# Shaping an antibody interface against a bacterial single-stranded DNA-binding protein

The target was the SSB domain of the single-stranded DNA-binding protein from Rickettsia prowazekii. The site spanned a face of β-strands, an adjacent helix and the domain's two ends.

Target sequence: LNKVILIGNVGRDPEIRTTGEGKKIINLSLATTETWKDRITSERKERTEWHRVVIFSEGLVSIVERYVTKGSKLYIEGSLQTRKWNDNSGQEKYTTEVVLQNFNSQL

Starting antibody Fv: VH: QVQLVQSGAEVKKPGASVKVSCKAFGYGSYLGMIHWVRQAPGQGLEWVGWIITESGETNYAQKFQGRVTMTRDTSISTAYMELSRLRSDDTAVYYCARAAPITLALIIWGQGTMVTVSS VL: DIQMTQSPSSVSASVGDRVTIACRASESVGYGLNWYQQRPGKAPQLLIYAVDFLQSGVPSRFSGSGSGTDFTLTINSLQPEDFATYYCQQASLETSTFGGGTKLEIK

Folding the sequences together gives this model.
Amino acid sequence: LNKVILIGNVGRDPEIRTTGEGKKIINLSLATTETWKDRITSERKERTEWHRVVIFSEGLVSIVERYVTKGSKLYIEGSLQTRKWNDNSGQEKYTTEVVLQNFNSQL
Amino acid sequence: QVQLVQSGAEVKKPGASVKVSCKAFGYGSYLGMIHWVRQAPGQGLEWVGWIITESGETNYAQKFQGRVTMTRDTSISTAYMELSRLRSDDTAVYYCARAAPITLALIIWGQGTMVTVSS
Amino acid sequence: DIQMTQSPSSVSASVGDRVTIACRASESVGYGLNWYQQRPGKAPQLLIYAVDFLQSGVPSRFSGSGSGTDFTLTINSLQPEDFATYYCQQASLETSTFGGGTKLEIK
């Protein structure tokens, strides 16, 4: 099972890209904020995590392209994918993304 | 495709509680975000709340705070809505529905469960 | 909470007519505006999502429009199977509110 569910806020306007086949995809930066109370000090604590979200689903791409902007609060269902790439110095780098595809959005 | 099947009709007395179930069938048997919506006879649709079935997180309409509890059992792909301290104006068909990501449109609906509250 | 006012509450029309149904929100609702069709004795079915996107399988004679607080559902060339009640819905993570419904009857 590979399922990720996020509720969070878009960090900047979505980035629209076109693949070599002419298909539009969207890159999002989504922030999730966790709040808890420290059991010892009783102080409120906060942690924000940033997620890379990639949307391949044509229906969702259309909606996000038209309506989603920085600050939008979204409910996301997707899966984890880790891709490998090389930086300018030739070092291997890994990026983990939450991916929305048609099959994931249908389930 | 996913299909939502709800439990059968219930007849209850005022003051009782009712628990309605909503089971997912189909590929992946995944519930996702389930909304509950009710409809009194001859009336319109009224939102009760939602549950994110993976986490158990809930959000209830203000009108139902303190009387409704939404739960799930992910091992059997089933969501539940329990409404307590029933009164006659709770008589309605209760629907579960799965929300789409992002738009929150209710894309898949159960068949509805009639709950009748009468003395 | 956002209140959704739907008008008219009922309408009688003939096959072939153009019918419009209005939905007004008490405050701006963005893209979380959906329309449902409910035939007698049946569960509602999604018709239009995100203001003007047709759900799969919905005939092109249905269309949605609007922005901000004012939205419309239009049925061009009414067909006998369009006898139903139509609901608008404002959907957000915080709340969801339906309009009061519009019952469409054929004369």

All structures were predicted, and each outcome came from comparing modelled interfaces, not from measurement. Antibody residues carry H: or L: for the heavy or light chain, target residues have no prefix, and numbering runs sequentially along each chain. Each variant was made from and compared with the baseline, the best design up to that point.

## The strand face and the helix

The first mutation, H:L31I, changed a CDR-H1 leucine that had no stable contact with the target. Predicted binding was stronger, and the variant became the baseline. Isoleucine made no lasting contact either, although H:P101 now met F103 and L:L93 met Y75, while H:M33 lost its backbone hydrogen bond to Y75. The β-branched side chain may have acted through loop shape.

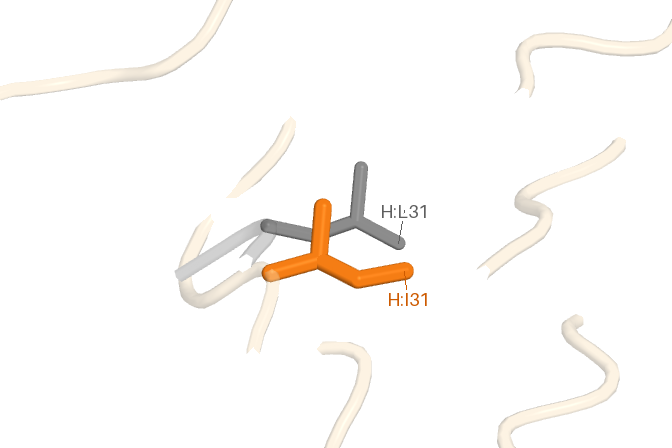
H:L31I is shown with the old side chain gray and the new one orange; target residues, blue in close-ups, are too distant to appear here. In every panel, a dashed line is a polar contact in that particular model; the text counts only contacts that most of the models share.

In L:G30R + L:F53Y, the glycine had no regular partner, and the phenylalanine lay against S62, I63 and R66 on the helix. Predicted affinity rose, and both mutations were kept. L:R30 hydrogen-bonded to the Y67 backbone, L:Y53 kept the ring's packing while bonding to S62 and R66, and the H:M33 bond returned. The added polar contacts probably helped, though neither mutation was tested alone.

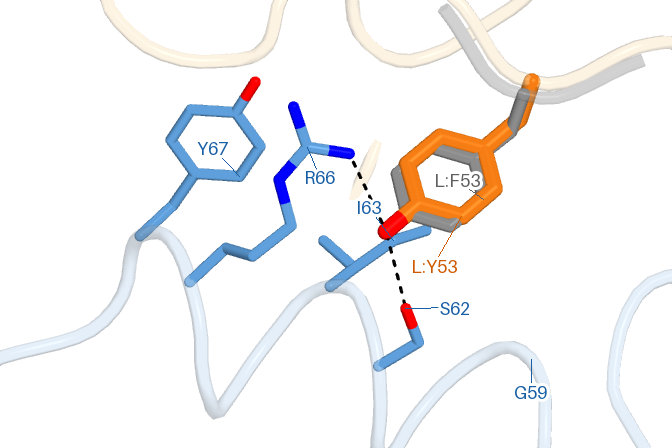
L:F53Y is shown beside S62, I63 and R66.

H:E57L + L:Y31F replaced a glutamate that grazed I7 and a tyrosine resting on Y67. Predicted binding was essentially unchanged, so the baseline stayed. Leucine still only brushed I7, while phenylalanine reached I63 as well as Y67. Loss of the H:I52 contact with I5 may have offset the new packing.

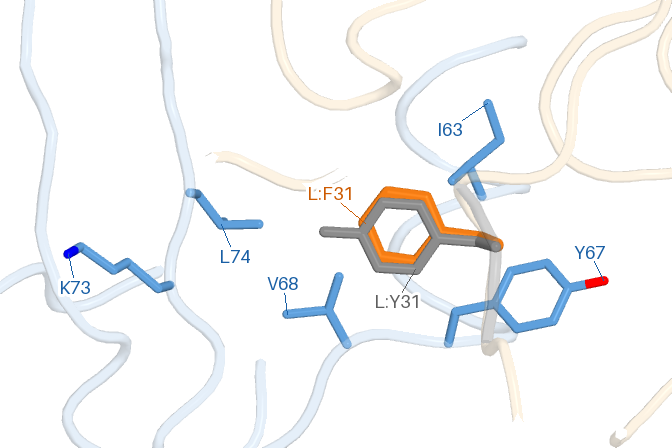
L:Y31F appears with I63, Y67 and V68.

Next came H:W50V + H:R98V + H:T103M + L:R30T. H:W50 had skimmed I7, H:R98 had formed a salt bridge with E77, H:T103 had lightly touched I63 and F103, and L:R30 had bonded to the Y67 backbone. The variant scored far below the baseline and was dropped. The antibody could not be placed reliably on the target, so its contacts were unknown. Removing the salt-bridging arginine or the bulky tryptophan could have been responsible.

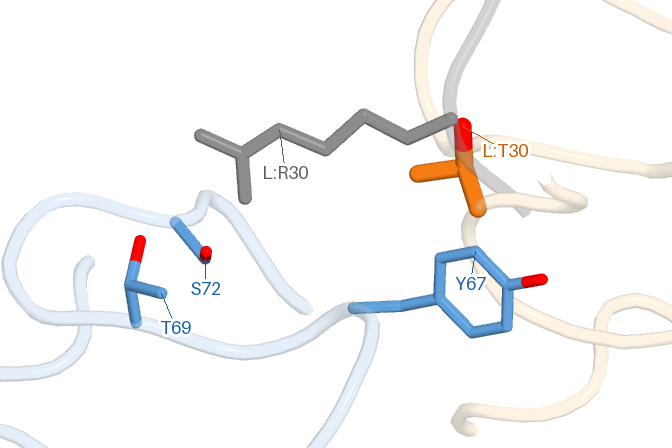
L:R30T is drawn near Y67, T69 and S72.

L:Y31F was then tried alone, removing the hydroxyl from the ring on Y67. It scored level with the baseline and was not retained. Phenylalanine again added I63, H:Y27 engaged N104, and H:I52 left I5. The hydroxyl appeared dispensable on this largely nonpolar patch.

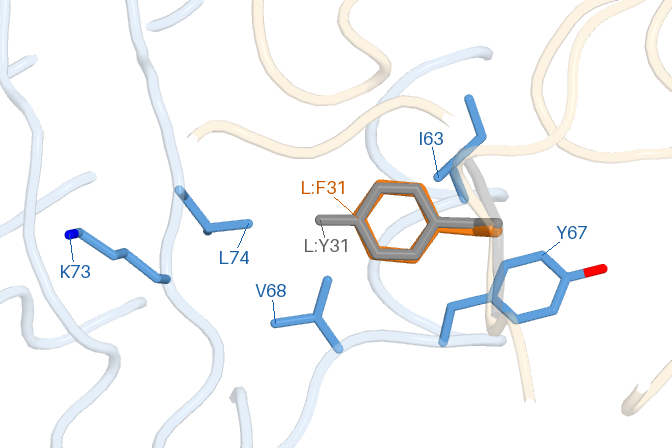
L:Y31F is shown among I63, Y67, V68, K73 and L74.

## The heavy-chain loops and the strands

H:E57V substituted the CDR-H2 glutamate at the edge of I7. Predicted affinity held steady, and the baseline stood. Valine found no consistent partner, the light chain gained contacts with N104 and L107, and L:R30 lost its bond to Y67. Like the earlier leucine, this suggested that position H:57 was peripheral.

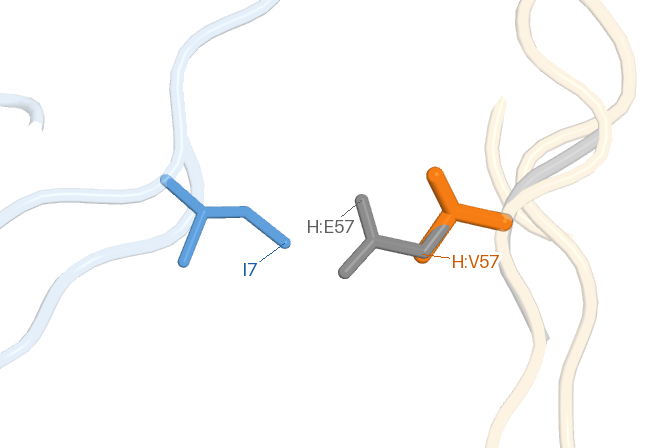
H:E57V is drawn with I7.

In H:G28T + H:E54L + L:Y31F + L:A91S, the glycine and alanine lacked persistent contacts, the glutamate lay on I5, and the tyrosine lay on Y67. The combination was predicted to boost binding slightly and became the baseline. H:L54 stayed on I5, L:F31 covered I63 and Y67, H:T28 grazed K3 and Q106, and L:S91 remained unengaged. H:I31 now packed against L1 and K3 and made a backbone hydrogen bond to K3, while the L:R30 bond was among the contacts lost. Leucine plausibly suited the hydrophobic I5 better than glutamate had, but its share was not isolated.

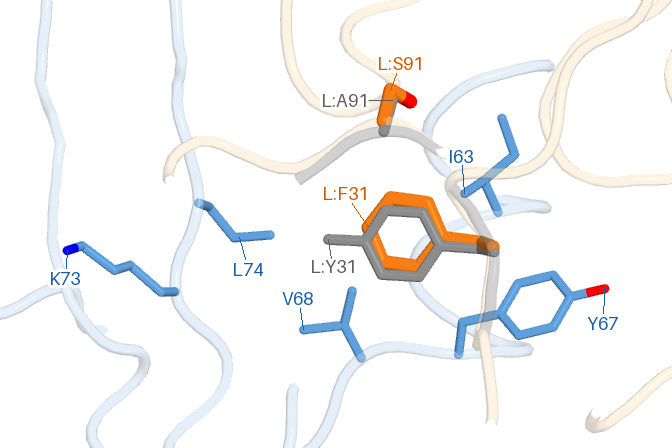
L:Y31F + L:A91S are shown with I63, Y67 and V68.

H:G32R + H:M33R + H:R98H + H:A100Y altered the centre of the interface. H:G32 had skirted I5, Y75 and E77, and H:M33 had packed against and bonded to Y75. H:R98 had paired with E77 near K3, and H:A100 had brushed Y75 and L107. Predicted affinity fell sharply, and the set was discarded. H:R33 still touched Y75, H:H98 met F103, and H:Y100 reached L60 and F103. However, the salt bridge and the H:33 backbone bond were gone, and H:R32 put positive charge beside K3. The new packing apparently could not repay these polar costs.

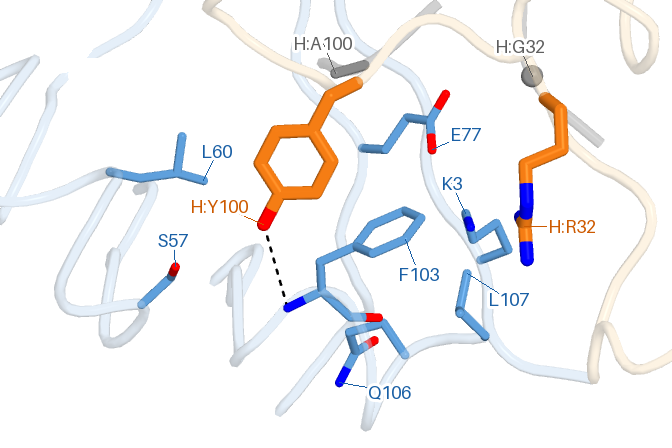
H:A100Y + H:G32R appear with K3, L60, E77 and F103.

## The target's termini and the helix surface

H:I31F + H:P101S + H:I107A + L:Y53F spanned the site. H:I31 had contacted L1 and K3, H:P101 had covered Y75 through E77, H:I107 had touched L107, and L:Y53 had engaged S62, I63 and R66. Predicted binding barely moved, and nothing was kept. H:F31 preserved the isoleucine's contacts, and H:S101 hydrogen-bonded to the backbones of E77 and Q106. H:A107 left L107, and L:F53 packed without hydrogen bonds, so gains and losses may have cancelled.

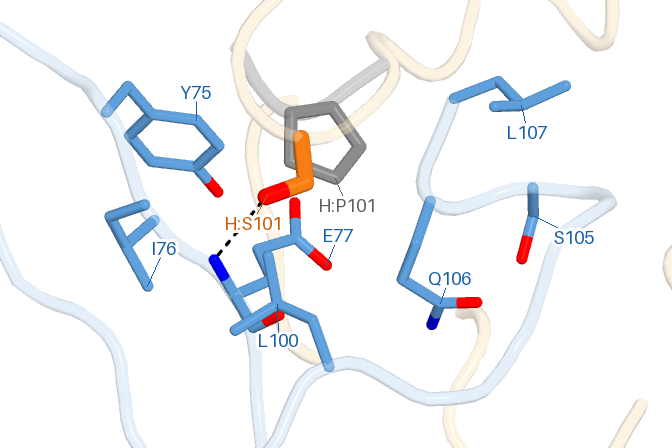
H:P101S is shown with Y75, I76, E77 and Q106.

H:I31M + H:I107A + L:F31M + L:Y53F changed the isoleucine on L1 and K3, the isoleucine on L107, the phenylalanine on I63 and Y67, and the tyrosine bonded to S62 and R66. Predicted binding was slightly weaker, leaving the baseline in place. H:M31 disengaged, H:A107 met Q106, and L:M31 traded I63 for V68. Hydrogen bonds from L:53 and H:M33 also disappeared, so several small losses may have added up.

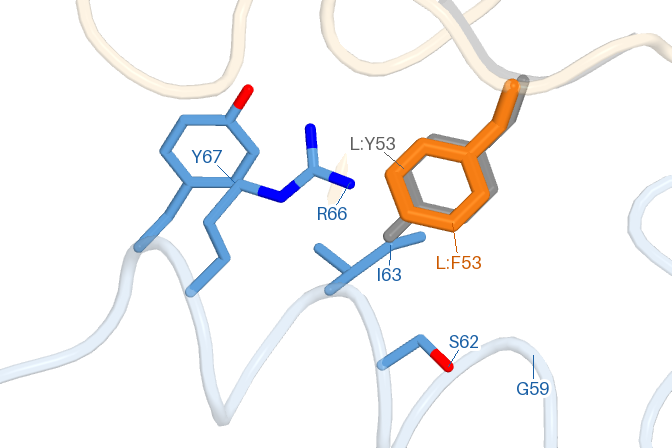
L:Y53F is drawn beside S62, I63 and R66.

H:I31F + L:F31M replaced only the residue on L1 and K3 and the one on I63 and Y67. The pair scored about the same as the baseline and was set aside. Both new residues kept those partners, and methionine added V68. Each position seemed to accept more than one hydrophobic shape.

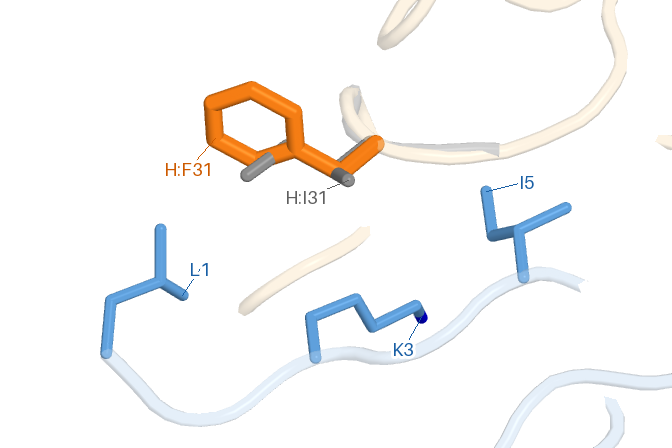
H:I31F appears with L1, K3 and I5.

H:I31F + L:F31M + L:V51A + L:S91A extended that pair to a valine grazing Y67 and a serine with no fixed partner. Predicted affinity was similar, and the baseline remained. L:M31 packed as before, and the alanines changed no contacts of their own. H:F31 came away from the target, but H:Y30 engaged K3, I5 and Y75, perhaps compensating.

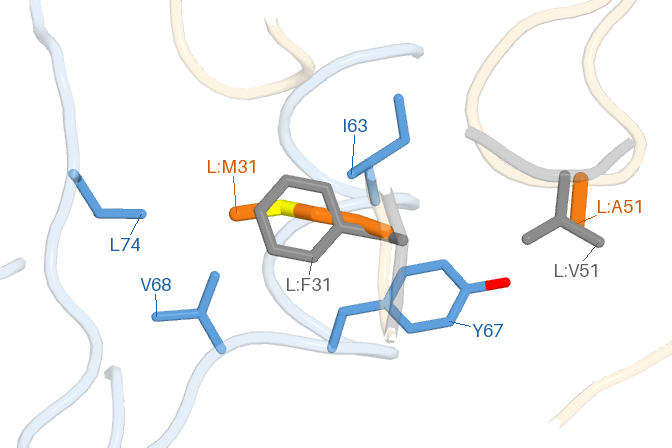
L:F31M + L:V51A are shown with I63, Y67, V68 and L74.

H:I31F + H:G32S + L:F31M + L:V51A combined the same pair with changes to the glycine bordering I5, Y75 and E77 and the valine near Y67. There was no appreciable shift in predicted binding, and the variant was not adopted. Serine and alanine kept those light contacts, H:Y27 reached Q106 and L107, and H:L54 left I5. A small neutral side chain seemed to fit at H:32.

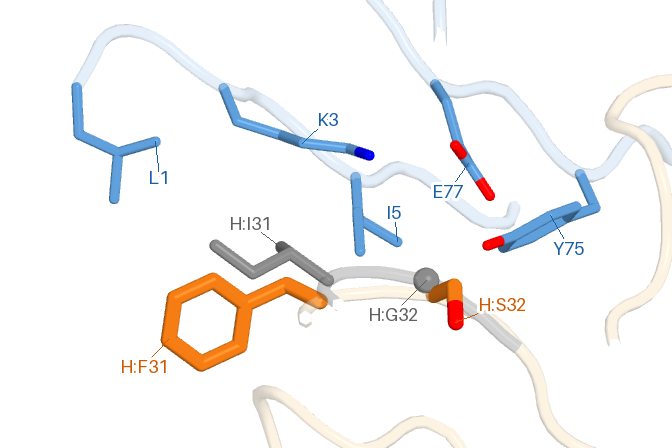
H:I31F + H:G32S are drawn with L1, K3, I5, Y75 and E77.

H:I31F + H:M33L + L:F31M + L:Y53F joined that pair to mutations of the methionine on Y75 and the tyrosine on S62, I63 and R66. It scored on a par with the baseline, which was retained. H:L33 packed against Y75 without the backbone bond, and L:F53 kept only packing with S62 and I63. H:Y30 again moved in as H:F31 withdrew. The contacts did not clearly explain why the lost bonds cost so little.

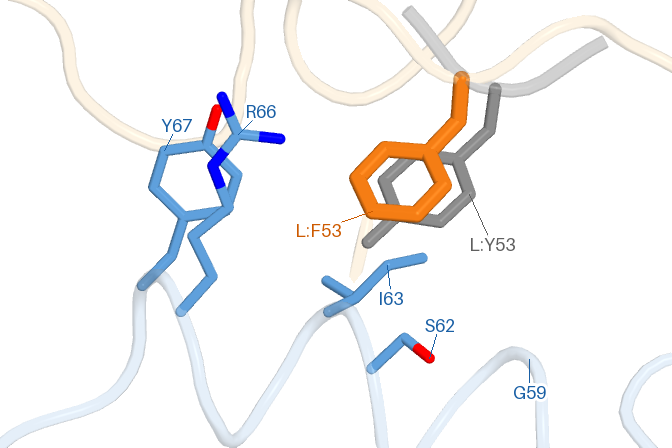
L:Y53F appears with G59, S62, I63, R66 and Y67.

In H:I31P + H:E57L + L:V29I + L:T95S, only the isoleucine had held stable contacts, with L1 and K3. Predicted affinity stayed about where it was, and the mutations were not carried forward. Proline kept the packing and backbone bond with K3, H:L57 skimmed I7, and the light-chain pair remained unengaged. Because proline lacks an amide hydrogen, that bond presumably used its carbonyl.

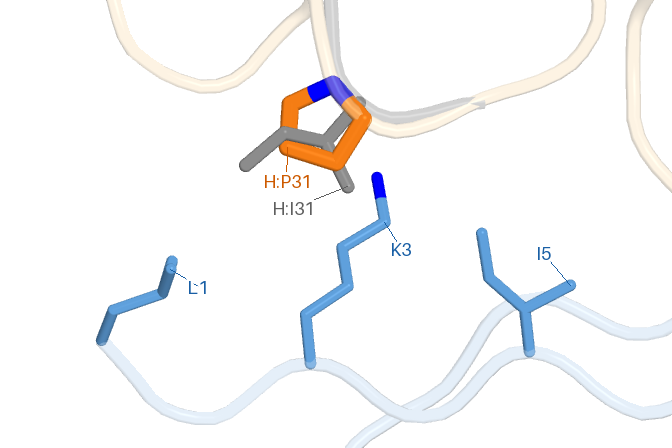
H:I31P is shown near L1, K3 and I5.

## The whole interface

The best design carried H:G28T + H:L31I + H:E54L + L:G30R + L:Y31F + L:F53Y + L:A91S. Its predicted binding was far stronger than that of the starting antibody, and its interface was modelled with confidence.

Final sequence: VH: QVQLVQSGAEVKKPGASVKVSCKAFGYTSYIGMIHWVRQAPGQGLEWVGWIITLSGETNYAQKFQGRVTMTRDTSISTAYMELSRLRSDDTAVYYCARAAPITLALIIWGQGTMVTVSS VL: DIQMTQSPSSVSASVGDRVTIACRASESVRFGLNWYQQRPGKAPQLLIYAVDYLQSGVPSRFSGSGSGTDFTLTINSLQPEDFATYYCQQSSLETSTFGGGTKLEIK

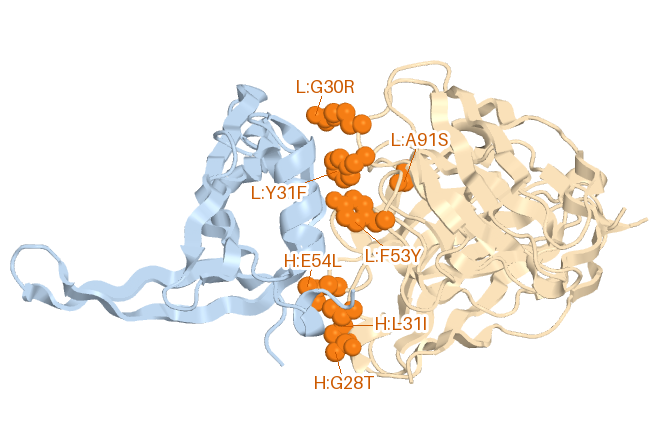
The final complex is shown with the target pale blue, the antibody pale orange and side chains that differ from the start as orange spheres.

On the strands, the predictions favored hydrophobic cover around Y75 and I5, supplied by H:M33, H:I52, H:L54, H:P101, H:L104 and L:L93. H:I102, which was never varied, paired its backbone with Y75 and packed against L60 and I76. Complementary charges flanked this patch, with H:R98 meeting E77 and L:E94 meeting K73.

On the helix, the favored arrangement placed a ring or methionine at L:31 against Y67, an acid at L:52 against R66, and an aromatic residue at L:53. Tyrosine there added hydrogen bonds, although phenylalanine was tolerated in some combinations. At H:31, isoleucine was preferred to leucine, with phenylalanine and proline also accommodated.

The predictions gave no reward for making H:57 hydrophobic. They most disfavored the combinations that replaced H:R98, one of which also put arginine beside K3. Although neither change was isolated, the results argued for keeping arginine opposite E77, keeping H:32 small and neutral, and avoiding further positive charge near K3.